Scientist: The target is a ribosomal subunit interface protein from Chitinophagales. Its site is a sheet and adjoining loops where greasy and aromatic side chains lie among charged ones. How does a helical minibinder cover the former while satisfying the latter? Here are the starting sequences.

Target: MDIIIQSLGFKASDHLEGYIREKLGKLNPSEHVIRANVMLFQGPNRSTPNDYCEIRLEVPGNDHFVKEQSTQFEQSVDSAVNKLQQMLRKQKEKQVDHFQGRHN

Starting binder: SEEEVDRMLDAIWDEFMAAEDQGDLAAMRRVADRLSRMFQEGEYSDDNAEQMRKNLKIYRRLIARVEYRQARQ

The two are predicted to dock like this:
């Protein structure tokens, strides 16, 4: 899996980049993730400062997109990766139900 | 007041982010143009004017990133 990390208007720390790579590295050890495109940016408004994490996950036949926001980038990354994991599990559960045929 | 401007900027940002979710470059541009016109036509305190300038800078940078991605497809 290729991981591309971009940040808008700031330089992401080595710690944050390492955190992102670690979380994404656990996403799909058995499946077909081609690339994760990560974009980090801060919302501009003084009244509601937010750290945004956008991830476009390239999977054969389908792309998944998530955008999460929190008061810290690490929390936004956690939320984004968790949502992507749920999307991937849903696909796997569909495949398992298909092979089992009728429901027990 | 500062609170009224903040509420307006929050609402406009939400609209902008919803357009970005759809990859709708024309809508993103319309939102940014609307904010630009409001800034040009209104009278704002120094603090509010600075905040609006910061907003417009970020909007244009995000628009440029979407333009770049779509041009590569």

Colleague: The binder meets that surface with its first and third helices. All the structures and binding changes we discuss are computed from modelled interfaces, not measured.

Scientist: What happens to the binder with W13V and D21Q?

Colleague: The predicted loss is large, and no reliable bound structure emerges. In the starting design, Trp13 on the first helix lies against the target's Phe41, Gly43, Pro44 and Tyr52 and hydrogen-bonds to that tyrosine. The binder's Asp21 forms a salt bridge with target Lys67. Valine is much smaller and glutamine uncharged, so either could be responsible.

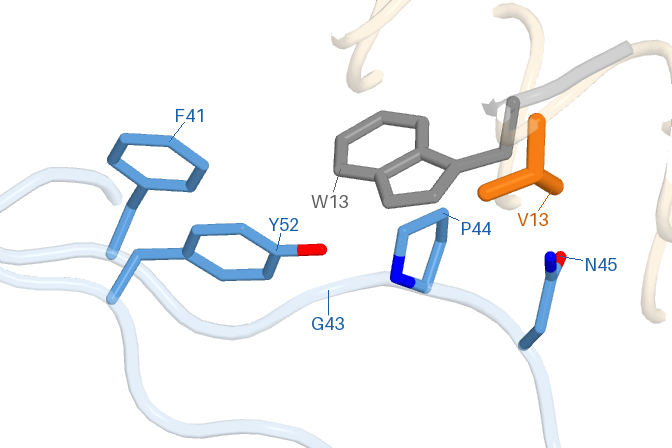
W13V laid onto the earlier pose near target Phe41, Pro44 and Tyr52, with the old side chain gray, the new one orange and target residues blue. Dashes in these pictures mark polar contacts in a single prediction; a bond that most other predictions lack is treated as absent in the text.

Scientist: And E20T with R65K?

Colleague: That mutant is predicted to impair binding. The binder's Thr20 rests against target Lys67, where Glu20 has a salt bridge. On the third helix, Lys65 keeps the contact with target Met39 and pairs with target Glu54. But the pose shifts, losing polar links to target Arg46 and the backbone hydrogen bond from binder Met17 to Lys67, which may outweigh the new pairing.

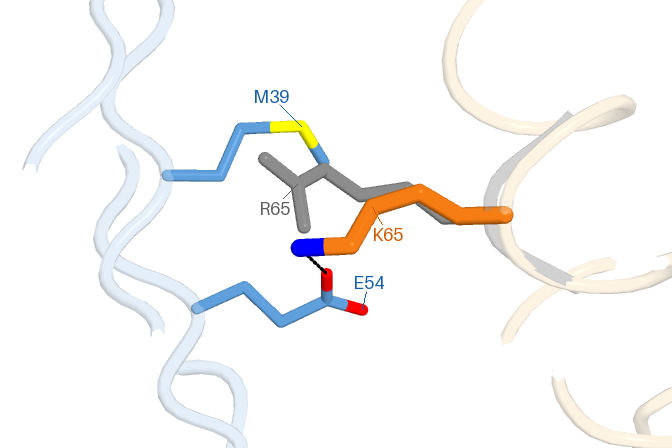
R65K near target Met39 and Glu54, with the old binder laid onto the new pose.

Scientist: What does Q51Y do?

Colleague: Predicted affinity is essentially unchanged. Gln51, on the binder's third helix, hydrogen-bonds to the backbone of target Pro44 and leans on Arg46. Tyrosine bonds to the Arg46 backbone instead and lies along Asn45 and Arg46, apparently an even trade on this target loop.

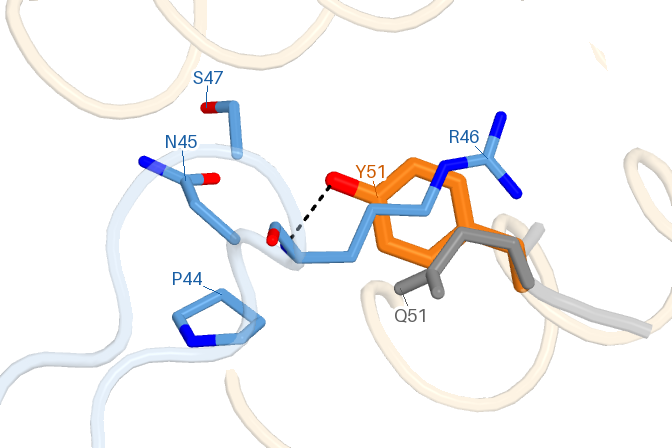
Q51Y beside target Pro44, Asn45 and Arg46.

Scientist: How about E2D, E20N and I58L together?

Colleague: They are computed to be about neutral. The binder's Asp2 hardly reaches target Arg46, and Asn20 only grazes target Glu54 and Lys67, so the old salt bridges go, as does the Met17 backbone bond. Binder Leu58 adds target Phe41 to its Pro44 contact. That packing, or relief from having Glu20 near the like-charged Glu54, may compensate.

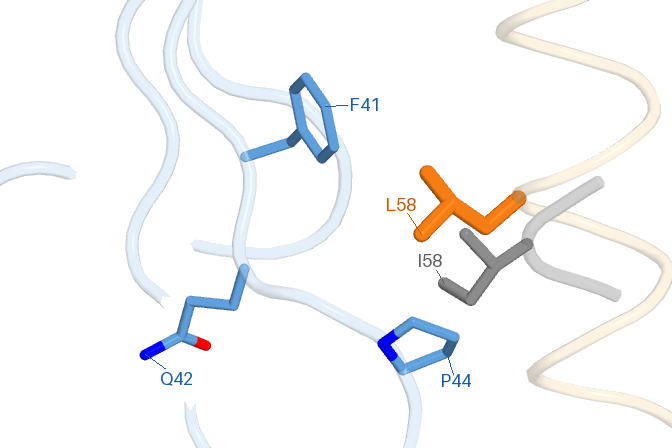
I58L near target Phe41 and Pro44.

Scientist: What about D10L, M17I and L62I?

Colleague: They are expected to reduce affinity sharply, and the binder cannot be placed with confidence. Leucine cannot make the hydrogen bonds from binder Asp10 to target Asn45 and Ser47. The isoleucines branch close to the backbone, where the binder's Met17 meets target Lys67 and its Leu62 meets target Phe41. Their shares of the damage are unknown.

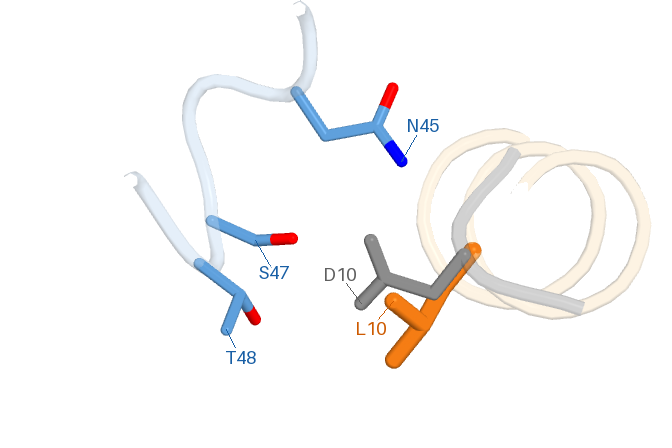
D10L laid onto the earlier pose near target Asn45 and Ser47.

Scientist: And D21R alone?

Colleague: It is computed to be unfavorable. The binder's Arg21 finds no lasting partner, and both the salt bridge and the Met17 backbone bond to target Lys67 disappear. A positive side chain presumably suits that lysine less well than an acid does.

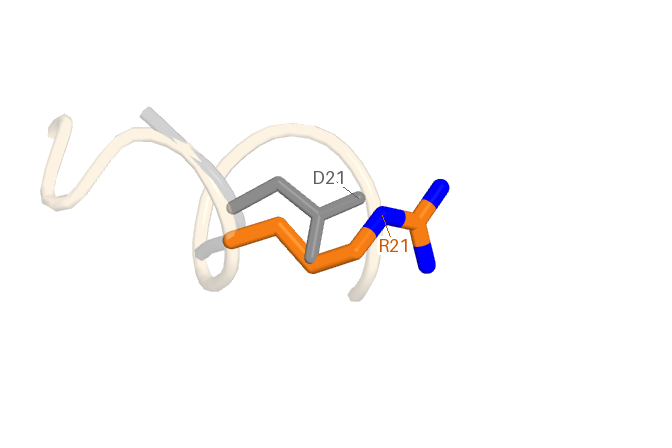
D21R, with the old binder laid onto the new pose and no target residue close enough to draw.

Scientist: What does W13Q do?

Colleague: It is predicted to destabilize the complex severely, leaving no trustworthy pose. Glutamine can hydrogen-bond, but it lacks the broad ring that the binder's Trp13 sets against target Phe41, Pro44 and Tyr52. With just this mutation made, I infer that the nonpolar surface matters greatly.

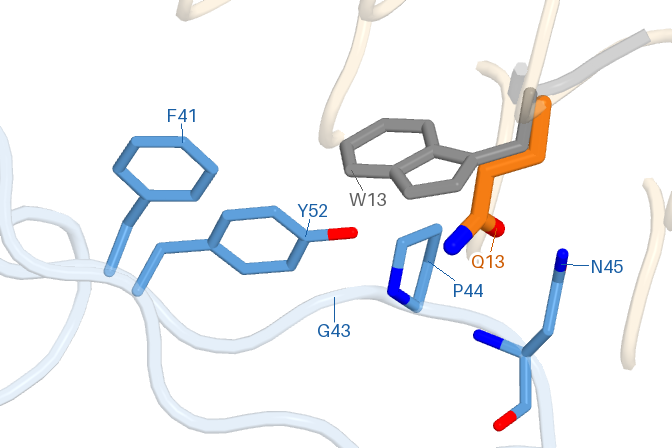
W13Q laid onto the earlier pose near target Phe41, Pro44 and Tyr52.

Scientist: And D10N, M17L and L62M?

Colleague: A large predicted loss, with no dependable bound arrangement. These fairly conservative mutations alter the same binder positions facing target Asn45, Ser47, Lys67 and Phe41. The contacts don't reveal which is at fault.

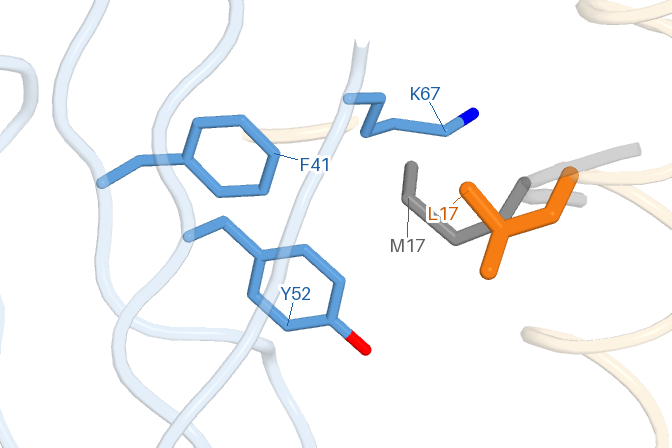
M17L near target Phe41, Tyr52 and Lys67.

Scientist: What comes of R61G?

Colleague: It is predicted to improve binding, and this mutant becomes the current lead. Arg61, on the binder's third helix, lies against target Leu8, which glycine scarcely brushes. Binder Trp13 also loses touch with target Gly43. The contacts don't explain the gain, though removing a bulky charge beside a leucine might let the helix settle.

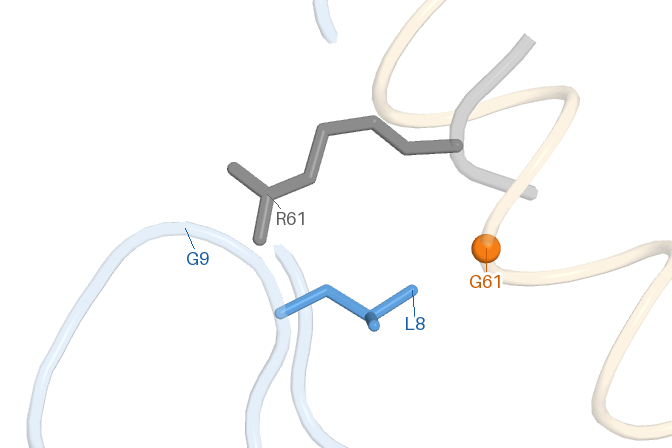
R61G near target Leu8 and Gly9.

Scientist: With Gly61 carried forward, what do L9H and E20D do?

Colleague: Computed binding stays about level, so the current lead stands. The binder's His9 loses the backbone hydrogen bond from Leu9 to target Asn45. Binder Asp20 behaves like glutamate, pairing with target Lys67 while sitting near Glu54. Other hydrogen bonds to Asn45, Arg46 and Lys67 vanish too, suggesting they are dispensable here.

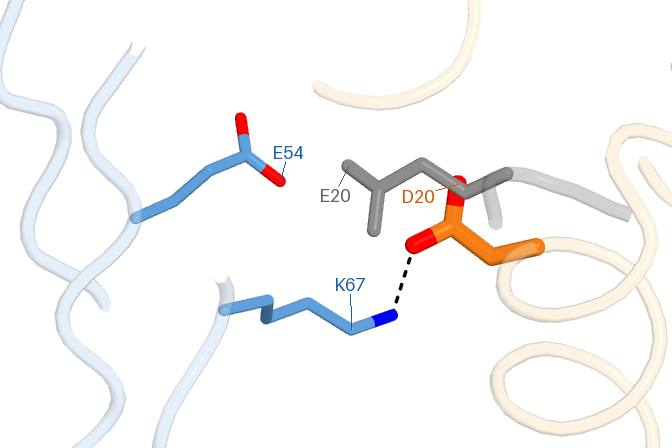
E20D near target Glu54 and Lys67.

Scientist: And I58V, L62F and R72Q?

Colleague: That combination is computed to be strongly unfavorable, and its pose is unresolved. In the current lead, Ile58 touches target Leu8 and Pro44, and Leu62 touches target Leu8 and Phe41. Shrinking one and enlarging the other may spoil the fit. Removing the binder's Arg72 charge near target Arg35 looks less harmful, but no mutation is isolated.

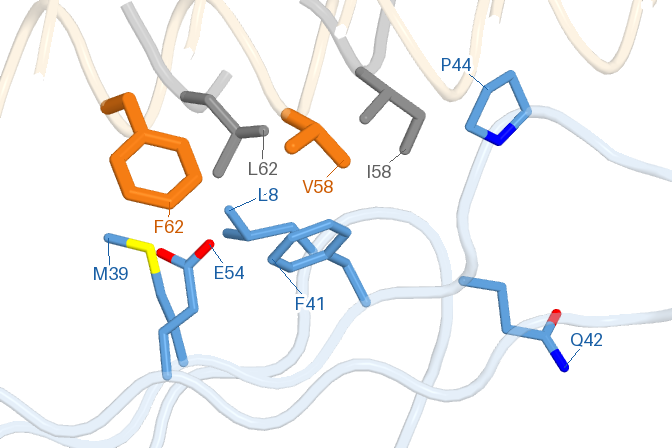
L62F and I58V near target Leu8, Met39, Phe41 and Pro44.

Scientist: What about W13F with N55D?

Colleague: They are expected to enhance affinity greatly, and both enter the current lead. The binder's Phe13 covers target Phe41, Gly43, Pro44 and Tyr52 without tryptophan's hydrogen bond. Binder Asp55 gives up a hydrogen bond to target Asn45 and only skims Pro44. Meanwhile the binder's Gln51, Ile58 and Leu62 gain contact with target Pro44, Phe41 and Met39, respectively. Closer nonpolar packing seems to outweigh lost polar links, though neither mutation can take the credit alone.

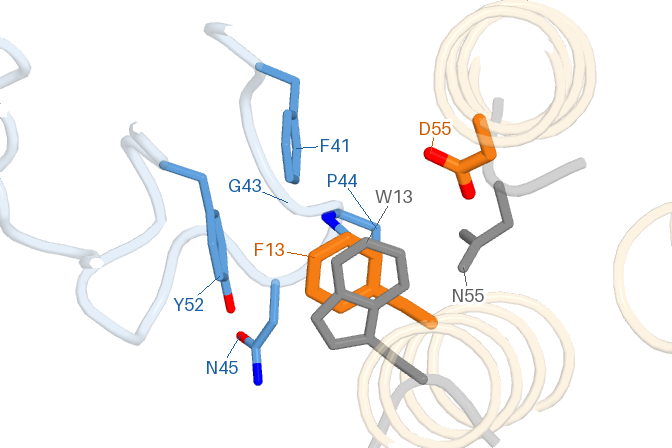
W13F and N55D near target Phe41, Pro44, Asn45 and Tyr52.

Scientist: How does R65M fare?

Colleague: It is predicted to destabilize the complex. In the current lead, Arg65 touches target Met39 and forms a salt bridge with target Glu54, despite the nearby positive Arg56. Methionine lies against the target's Met39, Glu54 and Phe65 but cannot pair with the acid. That, and the loss of binder Met17's backbone bond, may account for the cost.

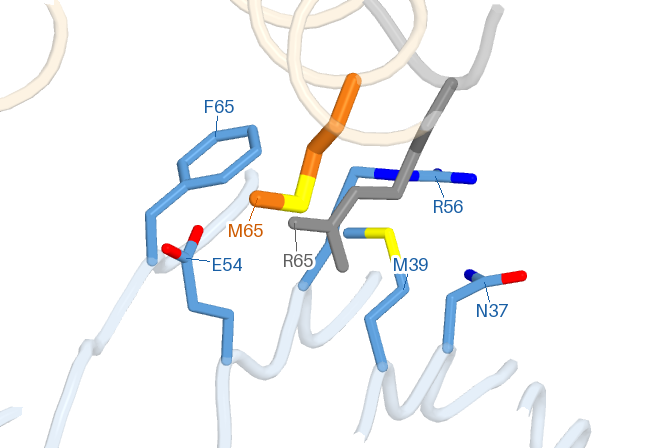
R65M near target Met39, Glu54, Arg56 and Phe65.

Scientist: And F13N with L62M?

Colleague: Binding is predicted to be heavily impaired, with no credible placement of the binder. Its Asn13 puts a small polar group where a ring meets target Phe41 and Tyr52, recalling the glutamine result. Replacing binder Leu62 may also disturb packing with target Leu8, Met39 and Phe41.

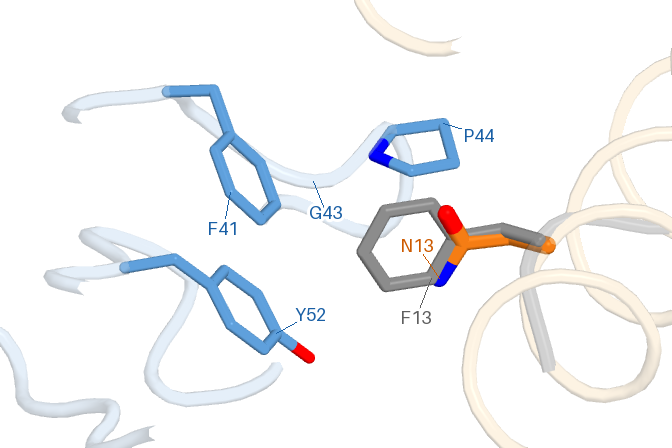
F13N laid onto the earlier pose near target Phe41, Pro44 and Tyr52.

Scientist: What does Q51W do?

Colleague: It brings a large predicted loss. The binder's Trp51 lies against target Arg46 instead of Pro44, and binder Asp10 leaves target Asn45. New polar links to target Arg46 and Gln42 don't rescue it. Tyrosine is neutral in the starting design, so bulk alone is a doubtful explanation; this arrangement may depend more on the Pro44 contact.

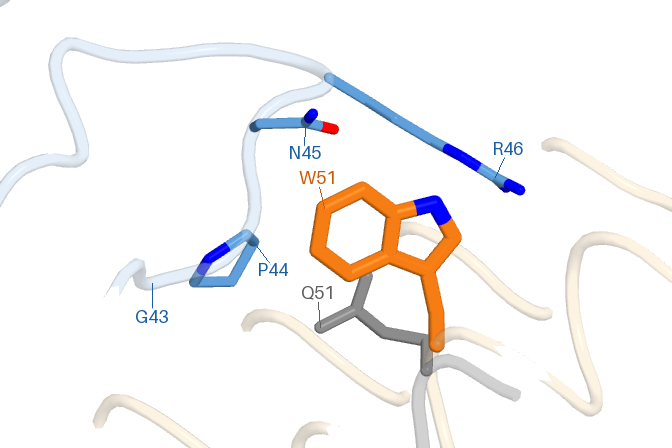
Q51W beside target Pro44, Asn45 and Arg46.

Scientist: How about F13M, D21W and K57S?

Colleague: Together they are expected to reduce affinity steeply, and the bound geometry is uncertain. The binder loses its ring against target Phe41 and Tyr52 and its Asp21 salt bridge to target Lys67, both plausible causes. Its Lys57 only grazes target Gly9, making that mutation a weaker suspect.

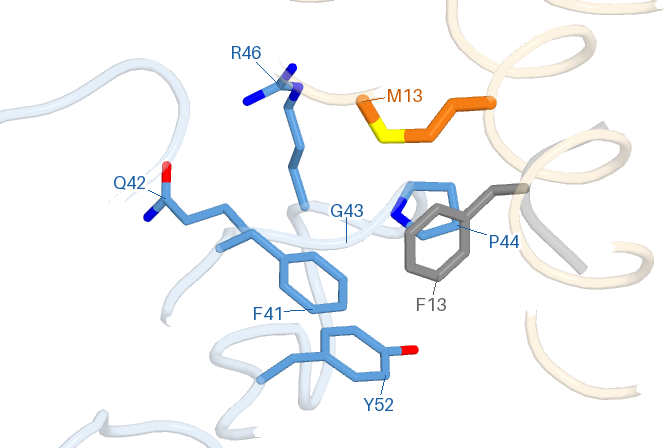
F13M near target Phe41, Pro44 and Tyr52.

Scientist: And E20Y?

Colleague: That is computed to be highly unfavorable. The binder's Tyr20 lies against target Glu54 and hydrogen-bonds to it, but gives up target Lys67 and Phe65. Binder Leu62 also loses target Met39, and binder Arg69 loses target Asp63. Since a mutant containing Asn20 is neutral without the Lys67 salt bridge, the ring's size may matter as well as the missing charge.

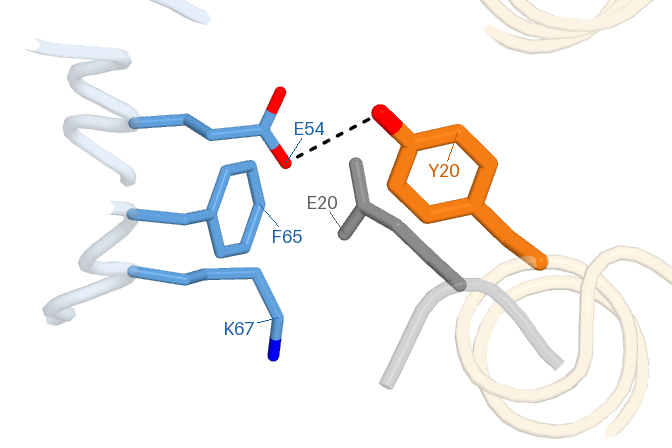
E20Y near target Glu54, Phe65 and Lys67.

Scientist: What happens with D10N and I58T?

Colleague: There is no appreciable predicted change, and neither is kept. The binder's Asn10 adds a hydrogen bond to the backbone of target Asn45, while Thr58 keeps target Phe41 but loses Leu8. New contacts with target Arg46 may help offset the reduced packing.

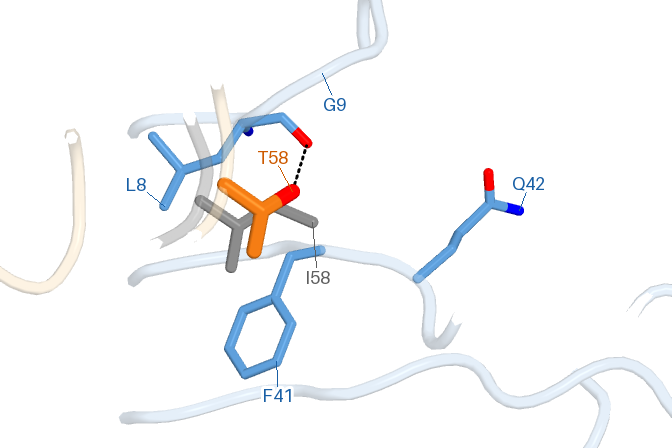
I58T near target Leu8 and Phe41.

Scientist: And E43T, R65M and R69F?

Colleague: This mutant is predicted to stabilize the complex and becomes the current lead. Binder position 43, in a loop, has no persistent target contact before or after. Binder Met65 gives up the Glu54 salt bridge and lies against target Asn37, Met39 and Arg56. Binder Phe69 trades a salt bridge with target Asp63 for packing across Asn37, Arg56, Glu58 and Asp63.

With neither binder arginine beside it, target Arg56 pairs with binder Glu20, and binder Tyr68 hydrogen-bonds to target Arg35 and Glu58. R65M alone is a predicted loss, so the gain seems to need its companions, most plausibly R69F.

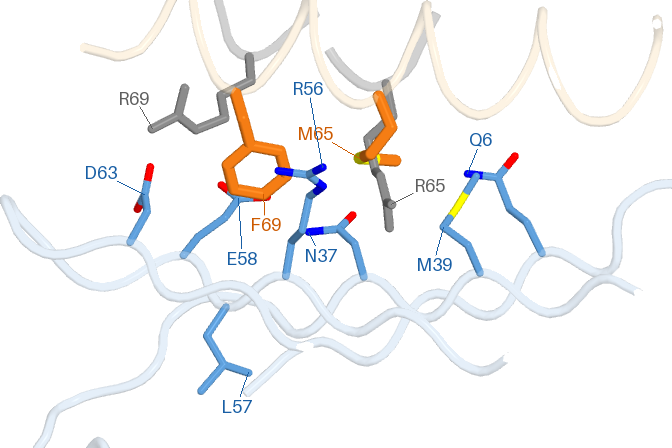
R65M and R69F near target Asn37, Met39, Arg56, Glu58 and Asp63.

Scientist: Which design comes out best overall?

Colleague: That one, carrying W13F, E43T, N55D, R61G, R65M and R69F. It has a confidently modelled interface and a large predicted gain over the start.

Its sequence is: SEEEVDRMLDAIFDEFMAAEDQGDLAAMRRVADRLSRMFQEGTYSDDNAEQMRKDLKIYRGLIAMVEYFQARQ

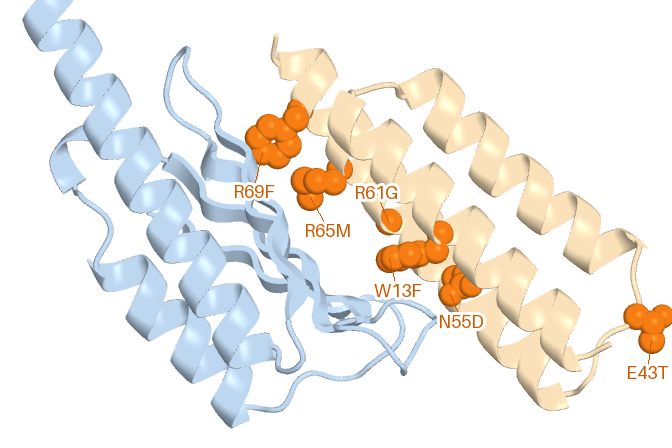
The final complex, with the target pale blue, the binder pale orange and side chains that differ from the start as orange spheres.

Scientist: So what does this target want from a binder?

Colleague: The predictions favor an aromatic ring at binder position 13, against target Phe41, Pro44 and Tyr52, with phenylalanine doing best in the company of Asp55. Beside it, the binder's Met17, Ile58 and Leu62 cover target Phe41, Leu8 and Met39. Position 58 tolerates some variation, whereas every mutant altering 17 or 62 fares badly, always with other mutations present.

Around that core, they favor an acid at binder position 21 for target Lys67, a modestly sized polar or acidic residue at 20, and glycine over arginine at 61. Near target Arg56, they favor binder Met65 and Phe69 together, as seen alongside Thr43. They disfavor small or polar residues at binder position 13, arginine at 21, tyrosine at 20, tryptophan at 51, and methionine at 65 on its own.